The target was a DUF2255 family protein from Chloroflexota.

Target sequence: MKRFTEDQLQHLSHMKTVVIETRLSSHARSHSTPIWVVVEDGDVYIRSYRGQAGRWYQEITAFPSAVLHLNREQLAIRAIRVTDEATITRVSQALLQKYPTSSSSYAESMVRDEVVGTTLRLEPASLSWATDPEERKIPSKSFSPEE

Starting binder sequence: QNLASRLPTEGFFKVLDFLEENGVSEDEQIEVQFEIMKASEDIELSEEQLQAILKQFGLEFDFNQ

Computed backbone of the complex, before any changes:
């Protein structure tokens, strides 16, 4: 079981909105989408506001390797579907705790029945397509720092 | 349509820094970020679209700085 470091978990807990860079395949151009993220019991979870209709969700379920951008830091990640209802409920509670506003409708829209089934757990991964020029065939502009 | 046709990741995080540096309340920061998240999931935002969202909250941001 691969886990993020404590420093990475603290950074993810501190950031309100991060950017996920997904693509449909290793040869497709990528798309970058702002998303919310929660850390619960040392694991990292994300969920689609638009449920199964969200483009980034469709891409990551077809090709589960992606890059998570935390400002200038980049994390190579792999997404794993969460089917356990107890975990889905804990993620909903974590979303409500992390994103409270005087209008709770924003966080509540992320815990609707229509979207809770799009809960994904993230693991650290090695993403050669994101950092290996030989795997990119389509010229694309990227703000990822070179490593 | 415009601009470099999509919001660069660095530009998005500059907007987040702008909100914090200008003392925007935590509630309003979450609201702005959520509206951006709603608008960009199916369509990448232009600078004009992002300015429109920011103006709903009484904010203006110079993307060239």
């Amino acid at each position: 079981m691969k886990r993020f470091t404590e420093d990475q978990l603290q950074h993810l807990s501190h950031m309100k909105t991060v950017v996920i860079e997904t693509r449909l395949s290793s040869h497709a151009r990528s798309h970058s989408t702002p998303i919310w993220v929660v850390v619960e019991d040392g694991d990292v979870y994300i969920r689609s506001y638009r449920g199964q209709a969200g483009r980034w969700y469709q891409e990551i379920t077809a090709f589960p390797s992606a890059v998570l951008h935390l400002n200038r830091e980049q994390l190579a990640i792999r997404a794993i579907r969460v089917t356990d209802e107890a975990t889905i409920t804990r993620v909903s509670q974590a979303l409500l705790q992390k994103y409270p506003t005087s209008s709770s409708s924003y966080a509540e829209s992320m815990v609707r029945d229509e979207v809770v089934g799009t809960t994904l757990r993230l693991e650290p991964a090695s993403l050669s397509w994101a950092t290996d020029p030989e795997e990119r065939k389509i010229p694309s502009k990227s703000f990822s720092p070179e490593e | 349509q415009n601009l470099a046709s999509r919001l660069p990741t660095e530009g998005f995080f500059k907007v987040l820094d702008f909100l914090e540096e200008n003392g925007v309340s935590e509630d309003e920061q979450i609201e702005v970020q959520f509206e951006i998240m709603k608008a960009s999931e199916d369509i990448e935002l232009s600078e004009e679209q992002l300015q429109a969202i920011l103006k709903q909250f009484g904010l203006e941001f110079d993307f060239n700085q």

Every structure and outcome below was computed, and none was confirmed by experiment.

## Mutant 1: Q1M

The thing to know about Q1M is that it was predicted to strengthen binding. Neither residue at the binder's N-terminus held a steady contact, so the gain had no direct explanation. Elsewhere, binder M37 reached target P34, and binder E41 formed a backbone hydrogen bond with target R55. This mutant became the working design.

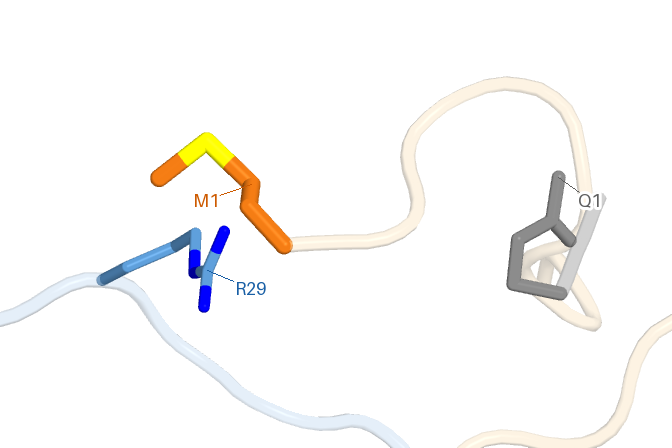
Q1M near target R29, with the old binder overlaid on the new pose, the old side chain gray, the new one orange and target residues blue. Each close-up shows one of several predicted models, with close polar atoms joined by dashes; only those that persist from model to model count as bonds in the text.

## Mutant 2: P8F

Predicted binding strength for P8F was far higher than for the working design. Proline, in the first helix, had made no lasting contact, whereas phenylalanine lay against target S32 and P34. Binder M1 also settled against target E21 and H69, and binder N2 bonded to the backbone of target S30. The ring probably covered an unused surface and steadied this end of the helix. P8F was carried forward.

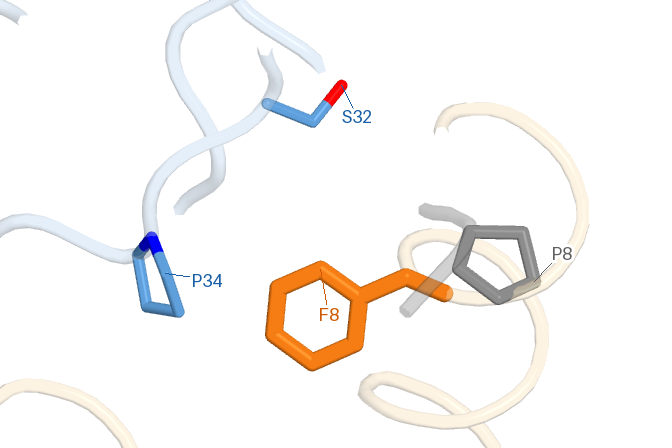
P8F with target S32 and P34.

## Mutant 3: Q33I

Q33I left the binder with much weaker predicted binding. Glutamine, in the second helix, had both touched and hydrogen-bonded to target T17. Isoleucine kept the touch but had no polar group for the bond, and binder M37 lost T17 too. The site seemed to need a hydrogen-bonding partner, and Q33 stayed.

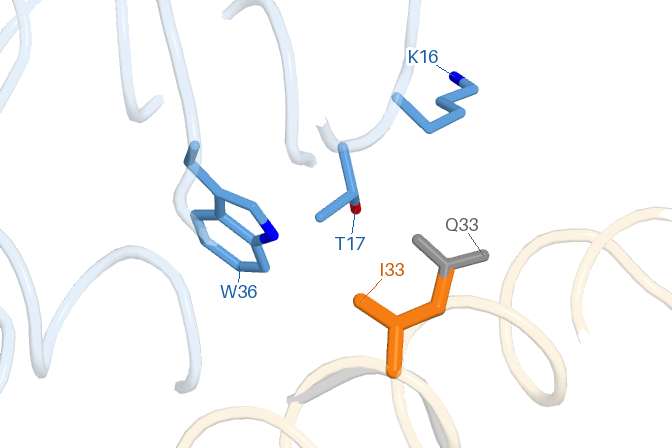
Q33I with target K16, T17 and W36.

## Mutant 4: F34S

F34S was predicted to leave the interaction about the same. Phenylalanine in the second helix had nestled among target W36, Y49 and Y106. Serine kept Y106 and hydrogen-bonded to target S104, while binder M37 and K38 also reached Y106. These gains may have offset the missing ring. The mutation was not kept.

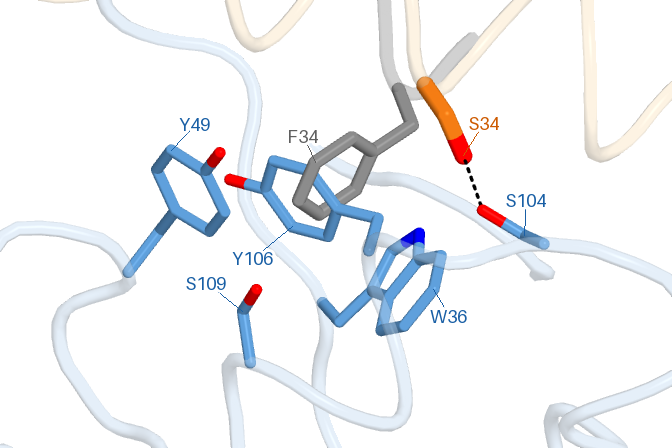
F34S with target W36, Y49, S104, Y106 and S109.

## Mutant 5: E44R

Modelled binding for E44R was far below that of the working design. Glutamate, in the loop after the second helix, had formed a salt bridge with target R29, touched H31 and hydrogen-bonded to the S32 backbone. Arginine lost all this and put a positive charge beside R29, probably adding repulsion. It was discarded.

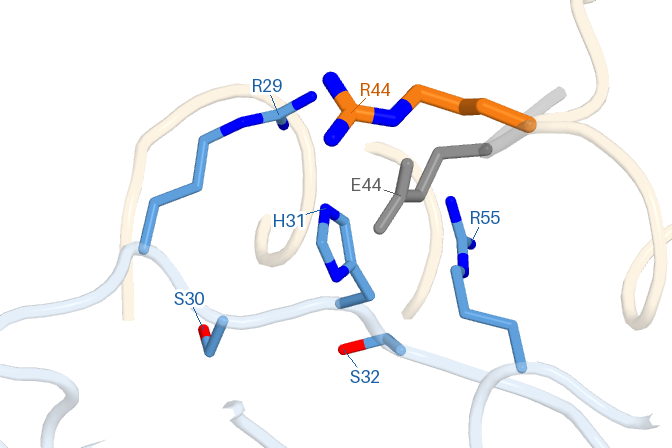
E44R with target R29, S30, H31, S32 and R55.

## Mutant 6: E44N

E44N left the binder holding the target less tightly in the prediction. Asparagine, neutral and shorter, only grazed target R29 and S32. Avoiding a charge clash was apparently not enough when glutamate's own contacts were gone, and E44 remained.

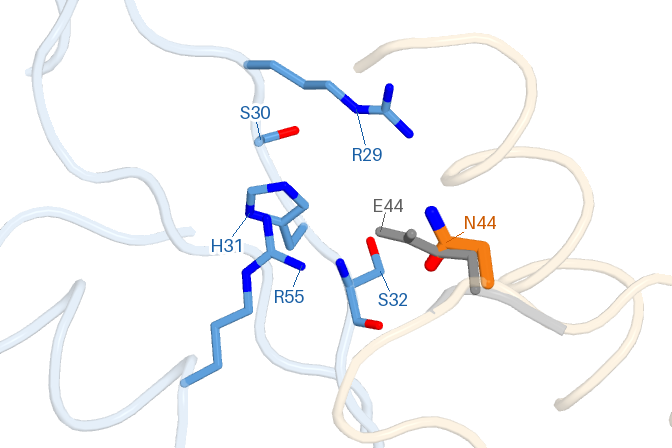
E44N with target R29, S30, H31, S32 and R55.

## Mutant 7: E44D

E44D was predicted to weaken the interaction. Aspartate preserved the salt bridge with target R29 but lost H31 and the S32 backbone. Being one carbon shorter, it probably could not span the site, suggesting that reach mattered alongside charge. It was not adopted.

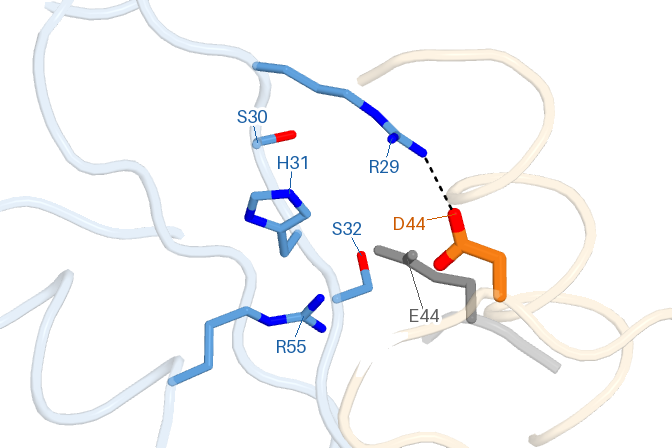
E44D with target R29, S30, H31, S32 and R55.

## Mutant 8: F8G+E26D

Computed binding strength for F8G+E26D was far lower than for the working design. Glycine gave up the ring's contacts with target S32 and P34, and binder M1 and N2 lost their holds. Aspartate in the second helix kept glutamate's salt bridge with target K16. That made F8G the likelier cause, though neither mutation was tested alone. Both were dropped.

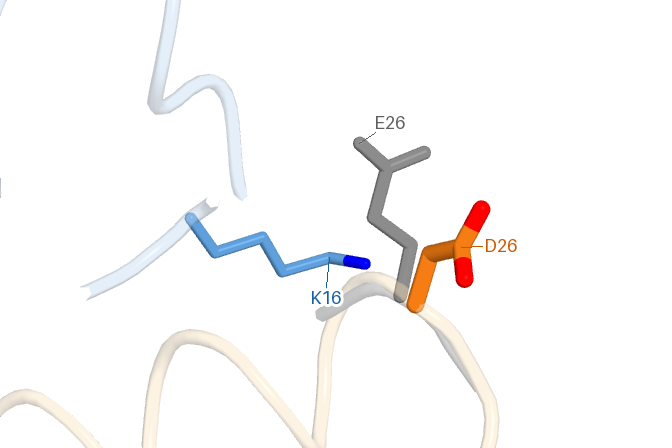
E26D with target K16.

## Mutant 9: E31K

E31K left the binder with roughly unchanged predicted affinity. Glutamate in the second helix had rested against target Y106. Lysine did likewise, also touching target T101 and hydrogen-bonding to S102. These partners are uncharged, which may explain why reversing the charge was tolerated. The working design kept E31.

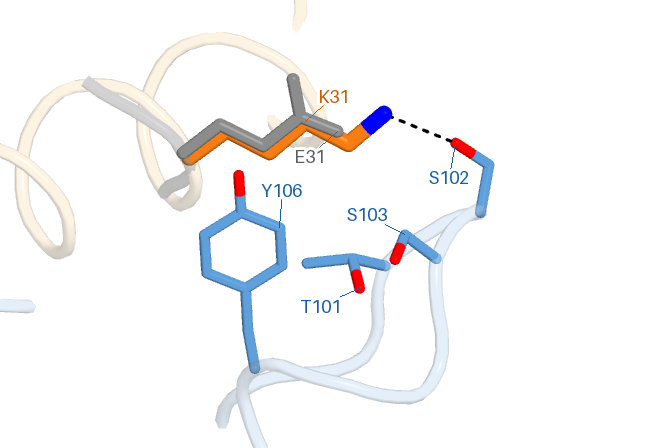
E31K with target T101, S102, S103 and Y106.

## Mutant 10: E35N

E35N was predicted to weaken the interaction greatly. Glutamate in the second helix had hydrogen-bonded to target Y106, which asparagine scarcely reached. Binder M37 also lost target T17, and binder E44 lost target H31. The shorter side chain probably sat poorly against the tyrosine, and it was rejected.

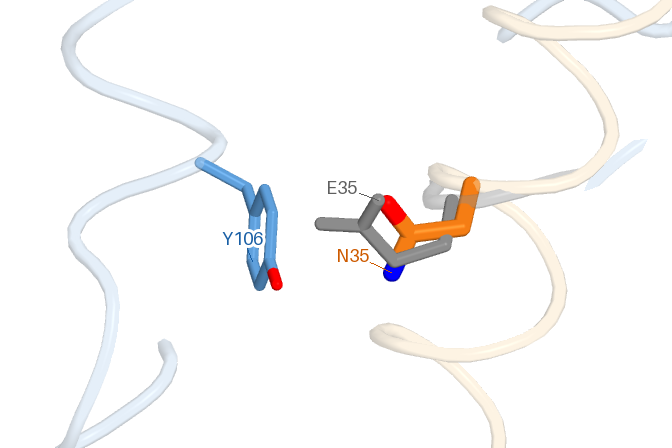
E35N with target Y106.

## Mutant 11: F12D

Predicted binding for F12D fell far below that of the working design. Phenylalanine in the first helix had covered target T17, V19 and P34. Aspartate merely brushed target R72, and the whole binder shifted. A small charged group was probably a poor match for this largely nonpolar patch, so F12 stayed.

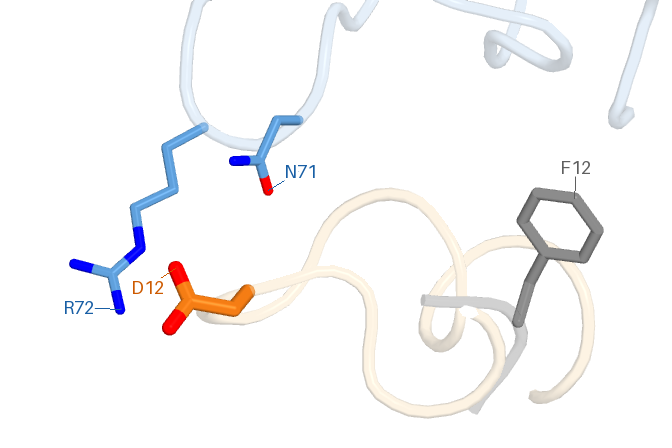
F12D with target N71 and R72, the old binder overlaid on the new pose.

## Mutant 12: S5Y+Q33L

S5Y+Q33L left the binder gripping much less tightly in the model. Serine in the first helix had hydrogen-bonded to the backbone of target S30. Tyrosine leaned on target E21 instead, and binder M1 and N2 lost their contacts. Leucine traded glutamine's bond with target T17 for contact with K16. Either mutation could have done the damage, and neither was kept.

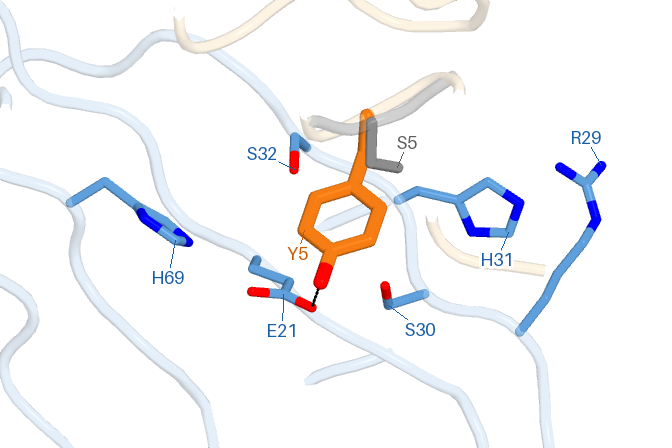
S5Y with target E21, R29, S30, H31, S32 and H69.

## Mutant 13: M37F

M37F was predicted to weaken binding sharply. Phenylalanine in the second helix met the same target residues as methionine, T17, P34, I35 and W36, although binder Q33 no longer lay against T17. The contacts explained little, but a rigid ring may have fitted less well than a flexible chain. M37 was retained.

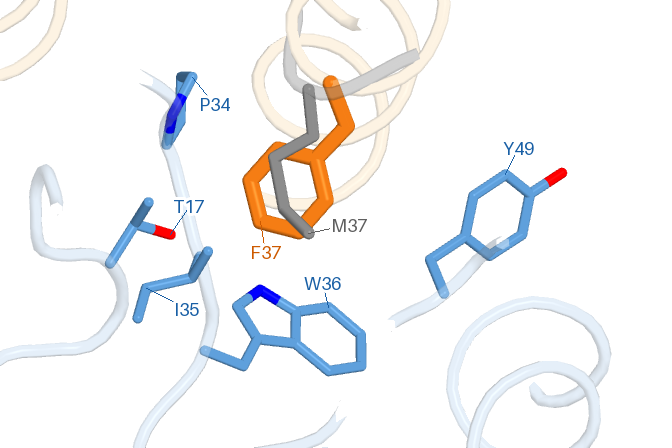
M37F with target T17, P34, I35, W36 and Y49.

## Mutant 14: Q33V

Expected binding strength for Q33V was far lower than for the working design. Like isoleucine, valine touched target T17 without hydrogen-bonding to it, and binder I30 lost target Y99. This again pointed to glutamine's amide, though both replacements are also beta-branched and less suited to a helix. Q33 stayed.

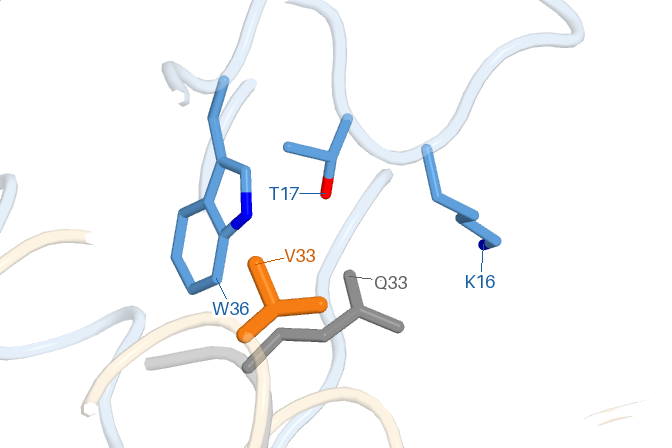
Q33V with target K16, T17 and W36.

## Mutant 15: L16T+E41Q

L16T+E41Q left the binder with tighter predicted binding. Leucine in the first helix had only skimmed target T17, and threonine made no steady contact. In the loop, glutamate had touched target R50 and G54 and bonded to the R55 backbone, whereas glutamine lay against Y49 and R50. Binder D17 gained a hydrogen bond to target N71, and binder E44 a salt bridge with target R55. The credit could not be divided, and both mutations entered the working design.

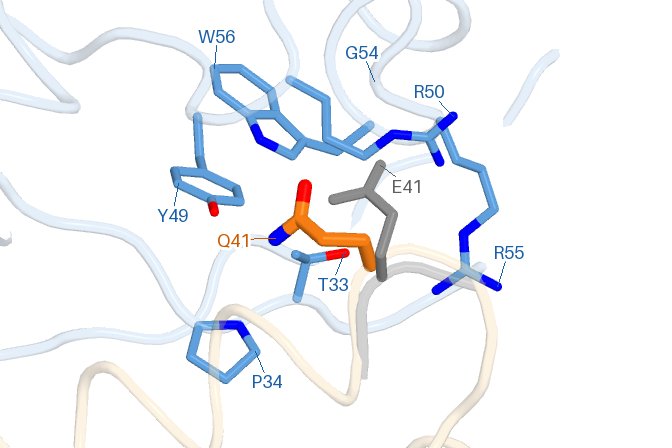
E41Q with target T33, P34, Y49, R50, G54, R55 and W56.

## Mutant 16: E31D

E31D was predicted to make little difference to the interaction. Aspartate kept the contact with target Y106 and hydrogen-bonded to S102, while binder D27 lost its bond to the S102 backbone. One bond may simply have replaced another at this tolerant position. It was not carried forward.

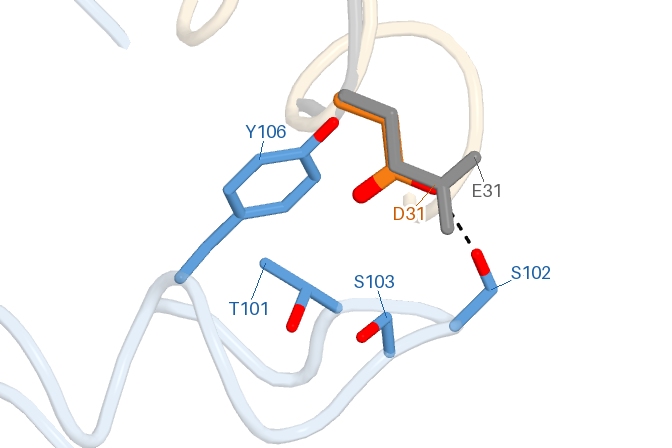
E31D with target T101, S102, S103 and Y106.

## Mutant 17: E35D

Modelled binding strength for E35D was far lower than for the working design. Aspartate kept the charge and the hydrogen bond to target Y106, but no longer lay against it as glutamate had. Taken with E35N, this suggested that length was essential to the fit. E35 remained.

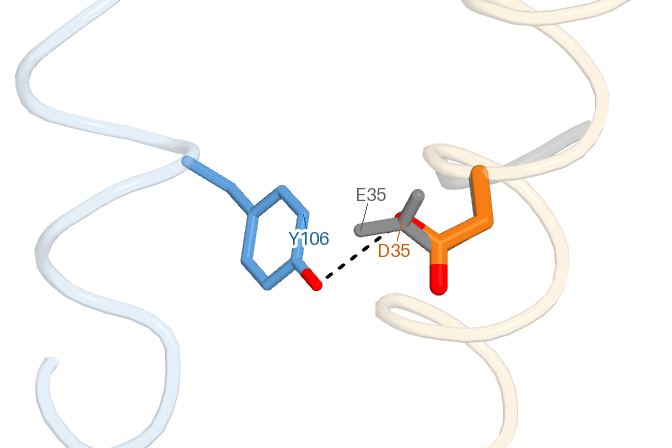
E35D with target Y106.

## Mutant 18: S5L+E44Y

S5L+E44Y left the binder with weaker predicted binding. Leucine exchanged serine's bond to the target S30 backbone for contacts with E21, S30, H31 and S32, while binder M1 and N2 lost their holds. Tyrosine kept the bond to the target S32 backbone but lost H31 and the R55 salt bridge. Added bulk apparently did not repay these losses, though the mutations' shares were unknown. Both were dropped.

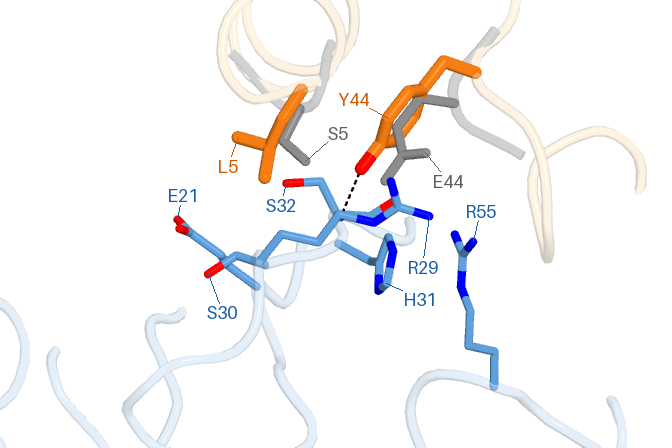
S5L+E44Y with target E21, R29, S30, H31, S32 and R55.

## What the predictions favor

The best design carried Q1M+P8F+L16T+E41Q and was predicted to bind far better than the start, with a confidently modelled interface.

Final binder sequence: MNLASRLFTEGFFKVTDFLEENGVSEDEQIEVQFEIMKASQDIELSEEQLQAILKQFGLEFDFNQ

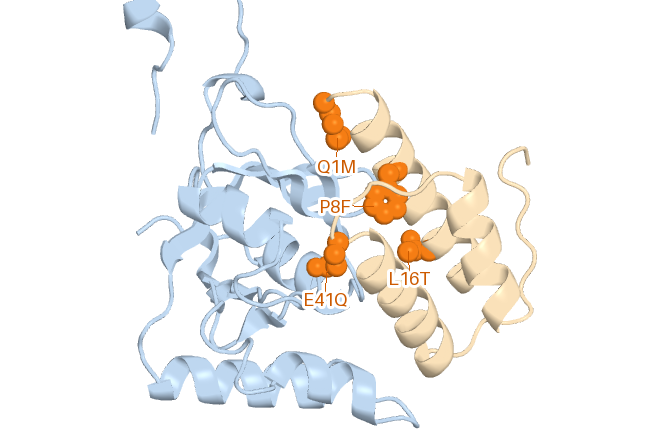
The final complex, with the target pale blue, the binder pale orange and side chains that differ from the start as orange spheres.

On the binder's first helix, the predictions favored aromatic rings: F8 against target S32 and P34, and F12 over target T17, V19 and P34. Binder F13 also made broad contact but was never varied. Methionine was favored at position 1, as was the pairing of T16 with Q41. Both mutants with a bulkier residue at position 5 fared worse and displaced the N-terminal contacts, although each carried a second mutation.

On the second helix and the following loop, the predictions favored long, flexible side chains: Q33 to hydrogen-bond with target T17, E35 to lie against target Y106, M37 beside target P34 and I35, and E44 to reach both the target's S32 backbone and a nearby arginine. Binder positions 31 and 34 tolerated the substitutions tried. The changes to avoid were losing the rings at 8 or 12, a nonpolar residue at 33, a ring at 37, a positive charge at 44, and shortening E35 or E44, even with the charge preserved.